# Tuning a nanobody against the toxin ParE1/3/4

The target is the toxin ParE1/3/4 from Sphingomonas, or possibly one domain of it.

Target sequence: MTRSIWSASALADLGDIDRYFQDRSPDFARRVGASAIDAARLLADSPYLGPAFAGEIRKWSIRGTEYFILYRPVPDGVDIVRVMHSRRDTPHES

The binder is a 116-residue nanobody, numbered sequentially rather than by an antibody scheme.

Starting sequence: QVQLVESGGGLVQPGGRLRLSCAASGFTFSDYVVQWYRQSPGTERELVAAILDEDDGTDYGDSVKGRFTISRDNAKTTVYLEMNSLKPEDTATYYCSARGNGDRYWGRGTQVTVSS

Structure prediction before any mutation:
Amino acid sequence: MTRSIWSASALADLGDIDRYFQDRSPDFARRVGASAIDAARLLADSPYLGPAFAGEIRKWSIRGTEYFILYRPVPDGVDIVRVMHSRRDTPHES
Amino acid sequence: QVQLVESGGGLVQPGGRLRLSCAASGFTFSDYVVQWYRQSPGTERELVAAILDEDDGTDYGDSVKGRFTISRDNAKTTVYLEMNSLKPEDTATYYCSARGNGDRYWGRGTQVTVSS
Repeated sequence: MTRSIWSASALADLGDIDRYFQDRSPDFARRVGASAIDAARLLADSPYLGPAFAGEIRKWSIRGTEYFILYRPVPDGVDIVRVMHSRRDTPHES
Repeated sequence: QVQLVESGGGLVQPGGRLRLSCAASGFTFSDYVVQWYRQSPGTERELVAAILDEDDGTDYGDSVKGRFTISRDNAKTTVYLEMNSLKPEDTATYYCSARGNGDRYWGRGTQVTVSS
């Protein structure tokens, strides 16, 4: 049985997206969250499907949005590390 | 109407080879990840292979790595599974699945039997 485990940072990222779109497009934020959860389930079965991003971290673009998931394969699934906007997909120098 | 139709299954001797096809219609094929699963009676479905795009993004179950190759032809809306060095434990119903845009579709499956 495969699993996806969401880091505190990834959950906070979803919360930030929700707050940002609350007064603009709350339905869009909901779709991003739902798509991210669906992607996590896919990746739990196929952890190496997304391209390598940095070190053990892999990237998965959320179709129909400018957002992507950073995740790490683990023996029985994946750890979801971040949900980020693609204009900021360069690894941080800080 | 969404359809996934598997073909190419059959009876083959150990050490033999087969090529499965999954013909897709009714959706934008290039937007979907395609996976092959298999299931023997009394077991859960297990991932065999997955493919994101024609030239990139593949993954394989541990028991088939090095023996099976997944590929796709977006122009023909078809995914292939090349199965080499077949073993009796590869005997199963093989299912094609397409996943994307919050949707998941399944084919009806094709039987592969590896026996002398």

The site on the toxin spans a helix bearing D38, L42 and D45, a loop containing S46, Y48 and L49, and the nearby W60 and R63. It offers a hydrophobic patch bordered by charges of both signs. All structures and binding outcomes here are computed predictions, not measurements.

Each trial mutates the template, meaning the best design so far, and is compared with it.

## Trial 1: Positions 100 and 102

In the binder's CDR3, G100 has no lasting contact with the toxin, and G102 only grazes its D38. What follows from G to Y at position 100 and G to T at position 102?

Predicted binding is much stronger, and both mutations enter the template. Y100 lies against the toxin's R63, and T102 against its A34 and D38. The binder's N101 now meets the toxin's S35 and hydrogen-bonds to the R63 backbone, while binder A50 takes over from V33 in touching toxin L49. Replacing two glycines probably adds contact surface and steadies the loop, though neither mutation can be credited separately.

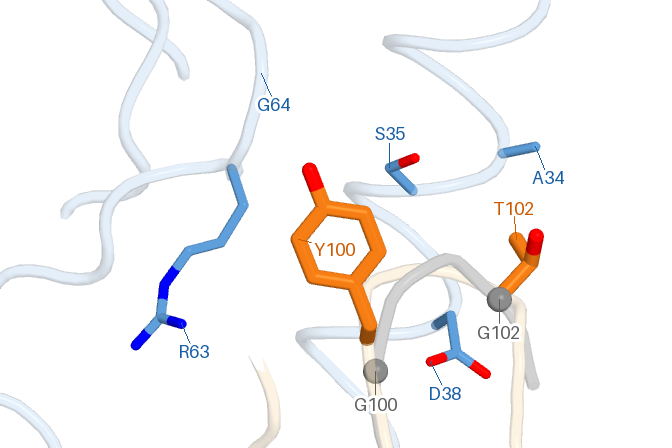
G to Y at position 100 and G to T at position 102 near toxin A34, D38 and R63, with old side chains gray, new ones orange and target residues blue. Each close-up shows one of several predicted models, with close polar atoms joined by dashes; some don't hold up in repeat predictions, and the text doesn't count them.

## Trial 2: Positions 58 and 100

The binder's T58, in CDR2, brushes the toxin's Y48 and L49, and Y100 rests on its R63. How do T to S at position 58 and Y to K at position 100 fare?

The pair is predicted to be deleterious and is dropped. S58 keeps the same faint contacts, but K100 finds no stable partner. An aromatic ring can lie along an arginine, whereas lysine brings a like charge, so position 100 is the likelier cause.

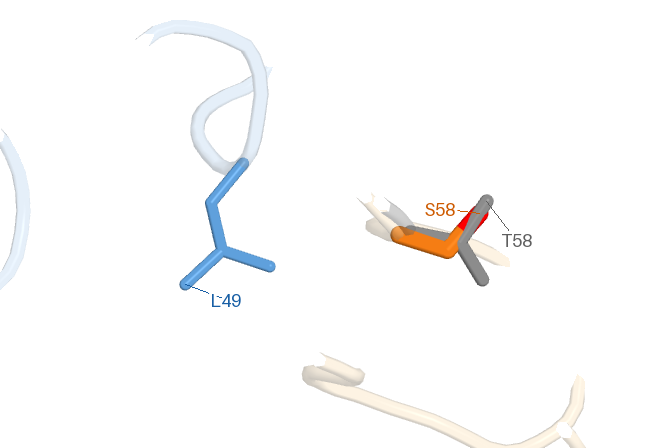
T to S at position 58, beside toxin L49.

## Trial 3: Position 52

The binder's L52, in CDR2, sits against the toxin's hydrophobic L49 and W60. What does L to T at position 52 do?

It is predicted to be highly beneficial and joins the template. T52 keeps both contacts, and the neighboring D53 gains a salt bridge to toxin R63. The shorter side chain may let the loop settle where that charge pair can form.

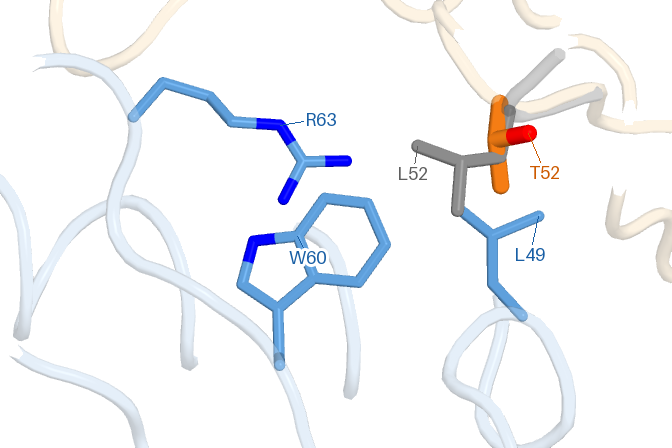
L to T at position 52, with toxin L49, W60 and R63.

## Trial 4: Position 99

In CDR3, R99 forms a salt bridge with the toxin's D38, hydrogen-bonds to that residue's backbone and leans on toxin L42. What is the effect of R to M at position 99?

The mutation is predicted to be neutral, so R99 stays. M99 touches D38 and L42 without the polar bonds. Elsewhere, binder L47 gains contact with toxin D45, binder Q35 loses its hydrogen bond to toxin S46, and T102 leaves D38. Methionine's long nonpolar chain may compensate, which suggests the salt bridge is dispensable.

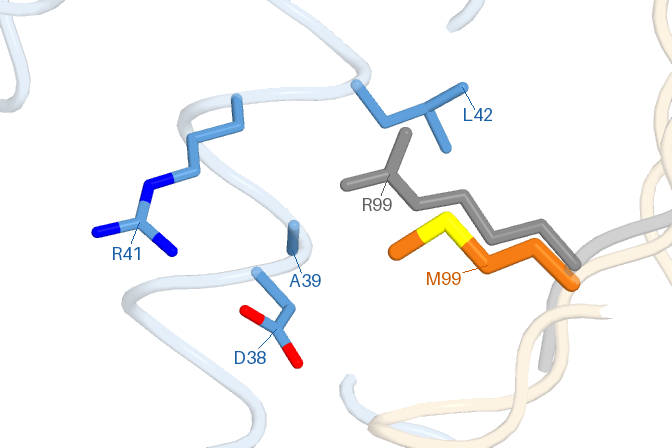
R to M at position 99, near toxin D38, R41 and L42.

## Trial 5: Position 102

The binder's T102 nestles against A34 and D38 of the toxin's helix. Does T to N at position 102 matter?

Predicted binding is essentially unchanged, and the template keeps T102. N102 only skims toxin A34, S35 and D38, so close packing here appears to contribute little.

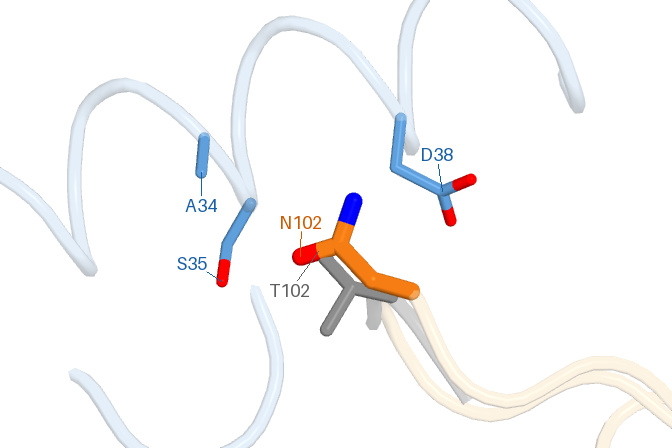
T to N at position 102, facing toxin A34, S35 and D38.

## Trial 6: Positions 55 and 57

In CDR2, D55 has no consistent partner on the toxin, and G57 just reaches its L49. What comes of D to G at position 55 and G to N at position 57?

Predicted binding is stronger, and both mutations are carried forward. G55 remains out of contact, while N57 lightly touches toxin L49, G50 and P51. These contacts hardly explain the gain. Glycine may ease a turn, or losing a charge may help an acidic loop, but the two mutations are not tested apart.

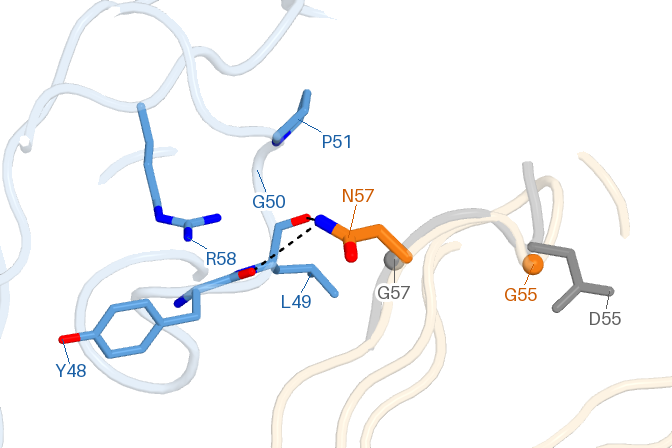
D to G at position 55 and G to N at position 57, near toxin L49, G50 and P51.

## Trial 7: Positions 59 and 99

The binder's D59, in CDR2, fits against the toxin's S46, Y48 and L49 and hydrogen-bonds to the Y48 backbone. R99 engages toxin D38 and L42. What happens with D to L at position 59 and R to K at position 99?

Predicted binding is far weaker, and the template stands. The variant cannot be placed reliably on the toxin, so no new contacts can be read. Leucine's side chain cannot hydrogen-bond, a plausible liability, although the lysine may share the blame.

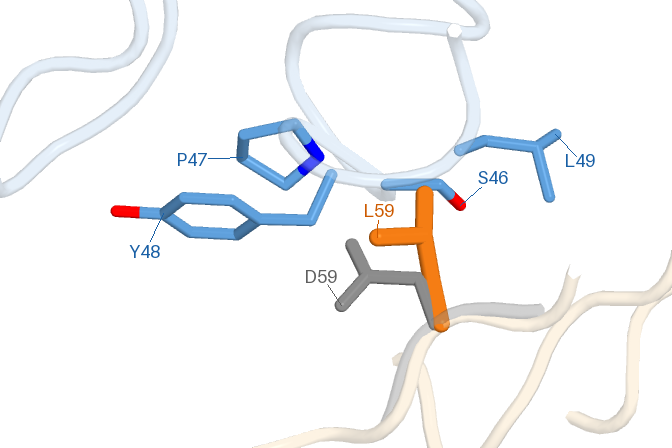
D to L at position 59, with the variant overlaid on the template's pose beside toxin S46, Y48 and L49.

## Trial 8: Positions 52 and 53

The binder's T52 contacts toxin L49 and W60, and D53 pairs with toxin R63. How does the design respond to T to V at position 52 and D to Y at position 53?

Together they are predicted to be deleterious, and neither is kept. V52 retains both contacts, Y53 lies on W60 and R63, and the binder's D31 forms a salt bridge to R63 instead. Losing aspartate's charge, threonine's hydroxyl or both could account for the decline.

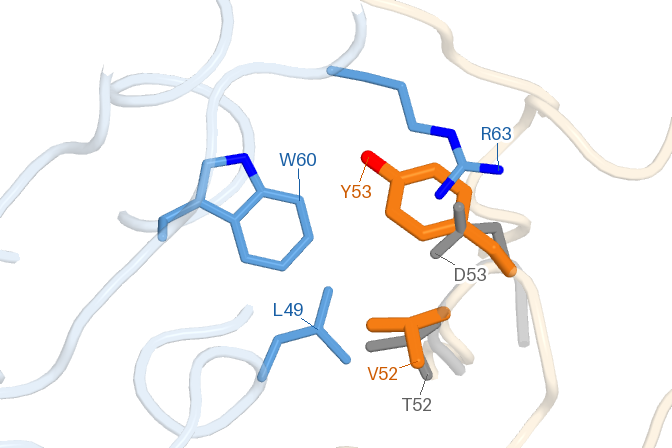
T to V at position 52 and D to Y at position 53, with toxin L49, W60 and R63.

## Trial 9: Position 99

The binder's R99 makes its polar bonds to toxin D38 while lying over L42. What does R to K at position 99 do alone?

Predicted binding is weaker, so arginine remains. K99 touches D38 and L42 but makes neither polar bond, and binder Q35 loses contact with L42. Since methionine is tolerated, the missing bonds cannot be the whole reason. Lysine may place an unpaired charge beside a hydrophobic surface.

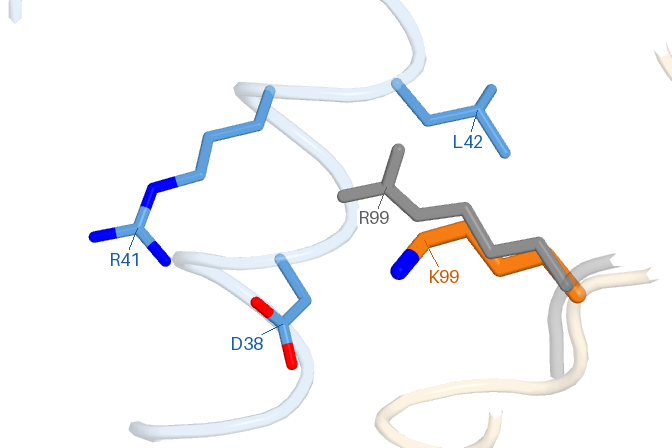
R to K at position 99, near toxin D38, R41 and L42.

## Trial 10: Position 57

The binder's N57 glances off the toxin's L49, G50 and P51. What about N to Q at position 57?

The change is predicted to be neutral and is not adopted. The longer Q57 makes firmer contact with P51 to no evident advantage, suggesting that this edge of the interface accepts either amide.

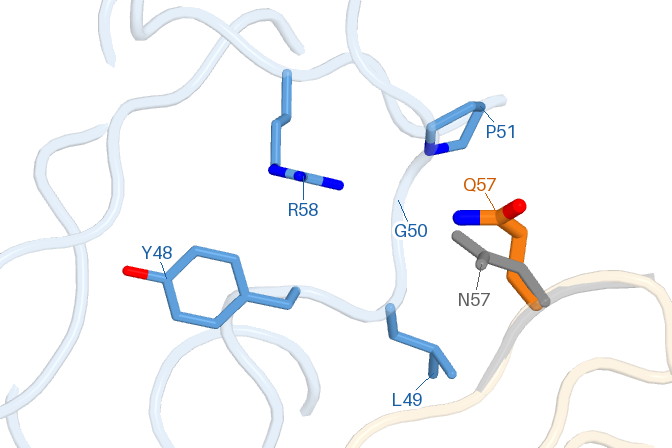
N to Q at position 57, beside toxin L49, G50 and P51.

## Trial 11: Position 59

The binder's D59 meets toxin S46, Y48 and L49, with a hydrogen bond to the Y48 backbone. What results from D to G at position 59?

This mutation is predicted to be strongly deleterious, and D59 stays. G59 keeps only a trace of contact with L49. The binder's Q35 also loses its hydrogen bond to toxin S46, and its Y37 no longer presses against toxin D45. Aspartate seems to anchor this region through packing and hydrogen bonding together, although glycine's flexibility could add to the loss.

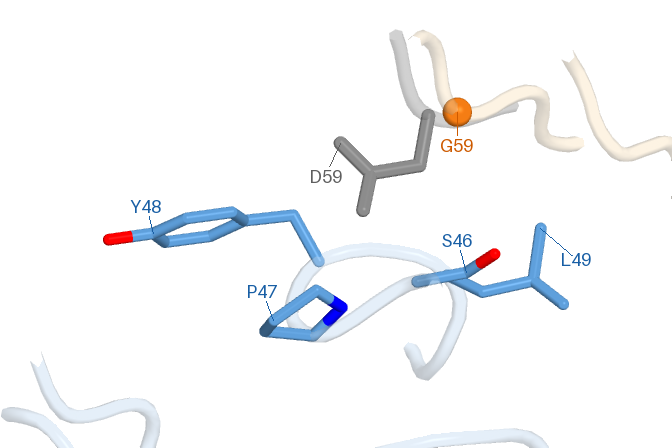
D to G at position 59, along the toxin loop from S46 to L49.

## Trial 12: Positions 59 and 99

The binder's D59 holds the toxin loop around Y48, and R99 spans toxin D38 and L42. How do D to N at position 59 and R to L at position 99 compare with the template?

Predicted binding is much weaker, and both are discarded. N59 preserves the Y48 backbone bond and the S46 contact but no longer packs with Y48 or L49. L99 reaches only L42. Either loss could matter, and keeping that hydrogen bond is not enough to rescue this pair.

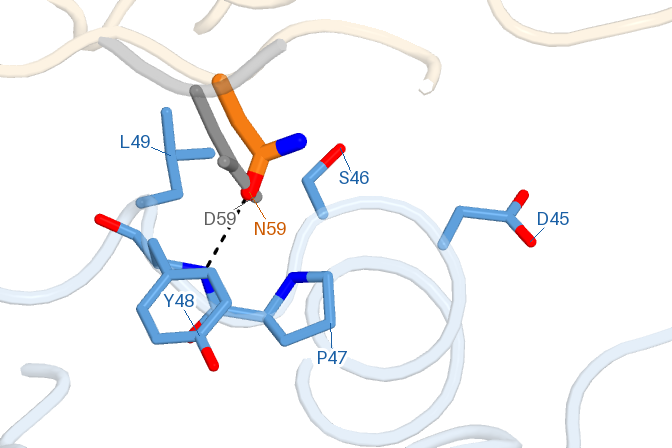
D to N at position 59, with toxin S46, Y48 and L49.

## Trial 13: Positions 52 and 100

The binder's T52 rests on toxin L49 and W60, and Y100 on toxin R63. What is the outcome of T to V at position 52 with Y to L at position 100?

The combination is predicted to be deleterious, leaving the template as it is. Both new residues keep their predecessors' partners, while binder Q35 loses toxin L42. The contacts explain little. Threonine's hydroxyl or tyrosine's ring may matter, but valine has now appeared twice without being tested alone.

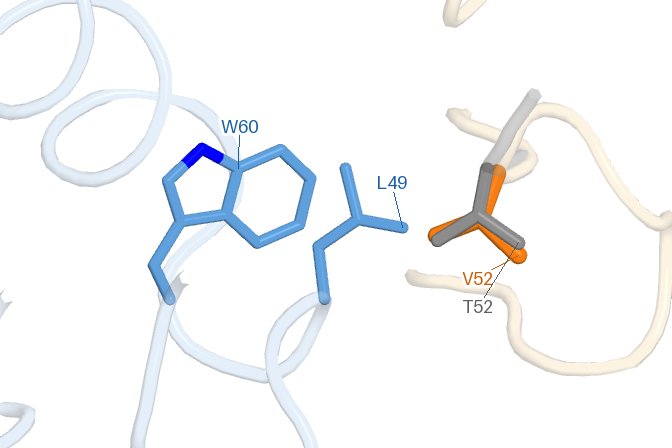
T to V at position 52, against toxin L49 and W60.

## Trial 14: Positions 33 and 59

In CDR1, V33 lies against the toxin's L42 and W60, while the binder's D59 bonds to the toxin's Y48 backbone. What follows from V to I at position 33 and D to R at position 59?

Predicted binding is far weaker, so neither is retained. No trustworthy bound arrangement emerges. Arginine's bulk and reversed charge make it the likelier cause, given the sensitivity of position 59, but isoleucine is not cleared.

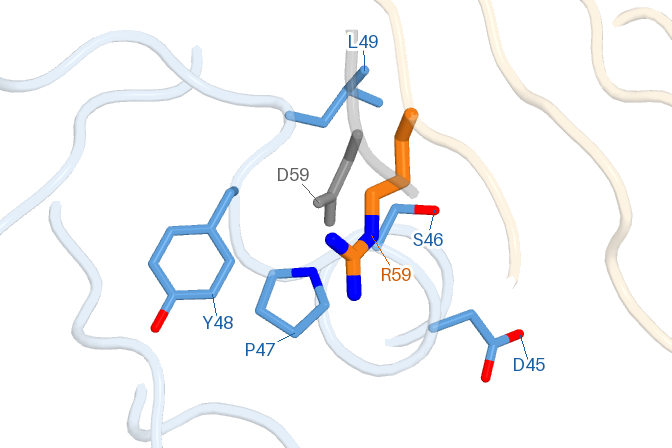
D to R at position 59, near toxin D45, S46, Y48 and L49.

## Trial 15: Position 58

The binder's T58 has only marginal contact with toxin Y48 and L49. What does T to S at position 58 do by itself?

It is predicted to be neutral, and T58 remains. S58 touches the same residues just as lightly, so the methyl group seems unimportant. This points to K100 as the problem in trial 2, although the template has changed since then.

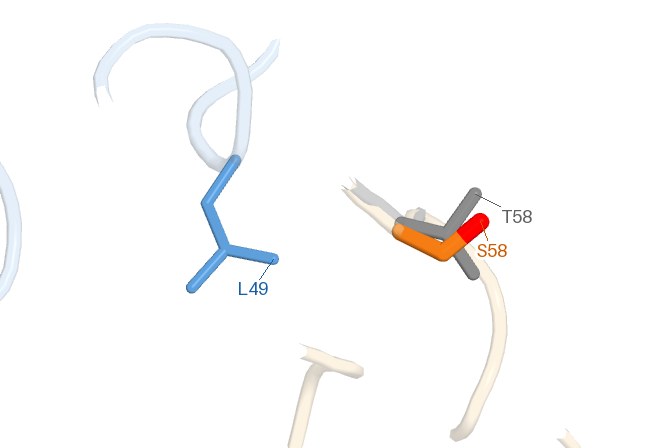
T to S at position 58, next to toxin L49.

## Trial 16: Positions 99 and 101

The binder's R99 engages toxin D38 and L42, while N101 touches toxin S35 and hydrogen-bonds to the R63 backbone. How do R to Y at position 99 and N to W at position 101 fare?

They are predicted to be severely deleterious and are set aside. Y99 contacts D38 and L42 and hydrogen-bonds to the toxin's A39 backbone. W101 spreads over toxin R31, S35 and I62 through T65, but loses the bond to R63. Two bulky rings may strain the fit of CDR3, so a broader footprint need not help.

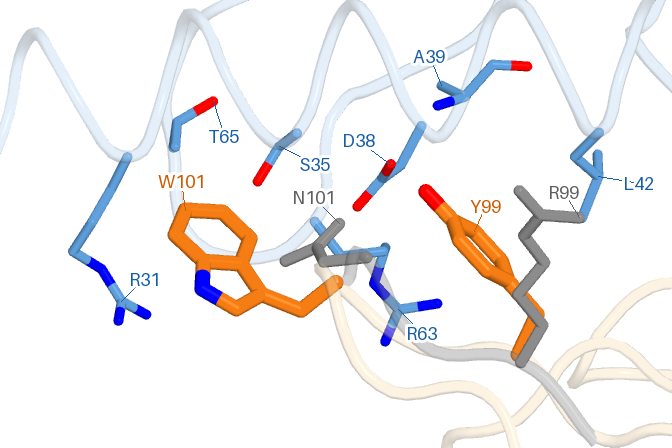
R to Y at position 99 and N to W at position 101, among toxin R31, S35, D38, L42 and R63.

## Trial 17: Position 52

The binder's T52 touches both L49 and W60 of the toxin. What does T to H at position 52 bring?

Predicted binding is weaker, and threonine stays. H52 contacts only W60. The binder's D59 also loses toxin L49, and its Q35 loses toxin L42. Like the original leucine, histidine may be too large for a close fit.

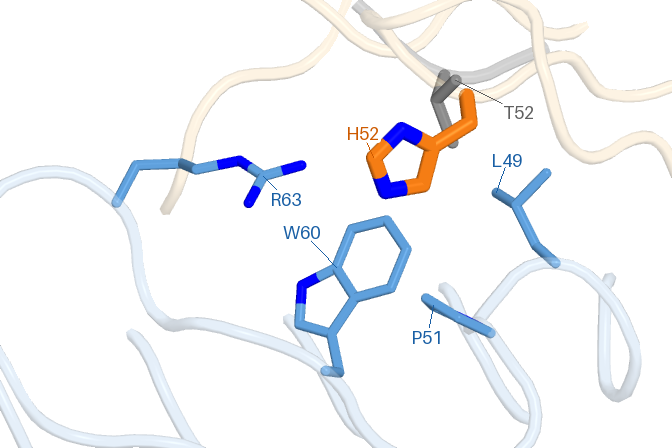
T to H at position 52, with toxin L49, P51, W60 and R63.

## What this target wants

The best design is the template from trial 6, carrying T52, G55, N57, Y100 and T102. Its predicted binding is far stronger than the starting nanobody's, and its interface is modelled with confidence.

Final sequence: QVQLVESGGGLVQPGGRLRLSCAASGFTFSDYVVQWYRQSPGTERELVAAITDEGDNTDYGDSVKGRFTISRDNAKTTVYLEMNSLKPEDTATYYCSARYNTDRYWGRGTQVTVSS

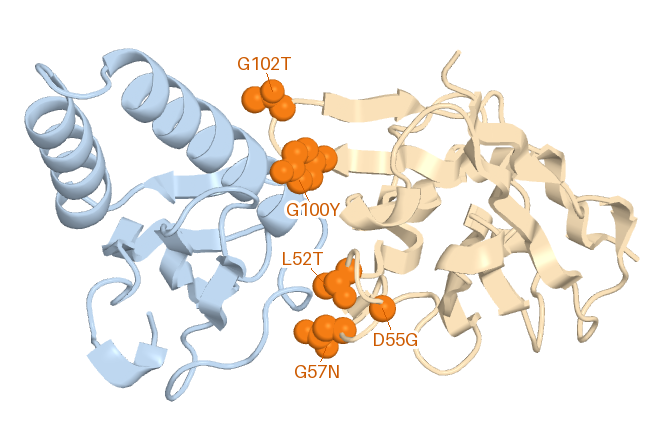
The final complex, with the target pale blue, the binder pale orange and side chains that differ from the start shown as orange spheres.

The predictions favor aspartate at binder position 59, against the toxin's S46, Y48 and L49. Every variant replacing it is predicted to bind far more weakly, though only glycine is tested alone. At position 52 they favor compact threonine over leucine or histidine, with D53 beside it pairing with toxin R63.

In CDR3, they favor arginine at 99 to span toxin D38 and L42, with methionine about equal. Y100 and N101 meet toxin R63 through packing and a backbone hydrogen bond, though their evidence comes from paired mutations. The binder's V33, Q35, Y37, L47 and A50 complete the modelled interface around toxin L42, D45, S46, L49 and W60, but none is varied alone.

Positions 57, 58 and 102 tolerate the similar polar residues tried, and G55 is favored in combination with N57. The predictions argue against replacing D59, enlarging position 52, putting lysine at 99 or probably 100, and placing large aromatics at 99 and 101 together.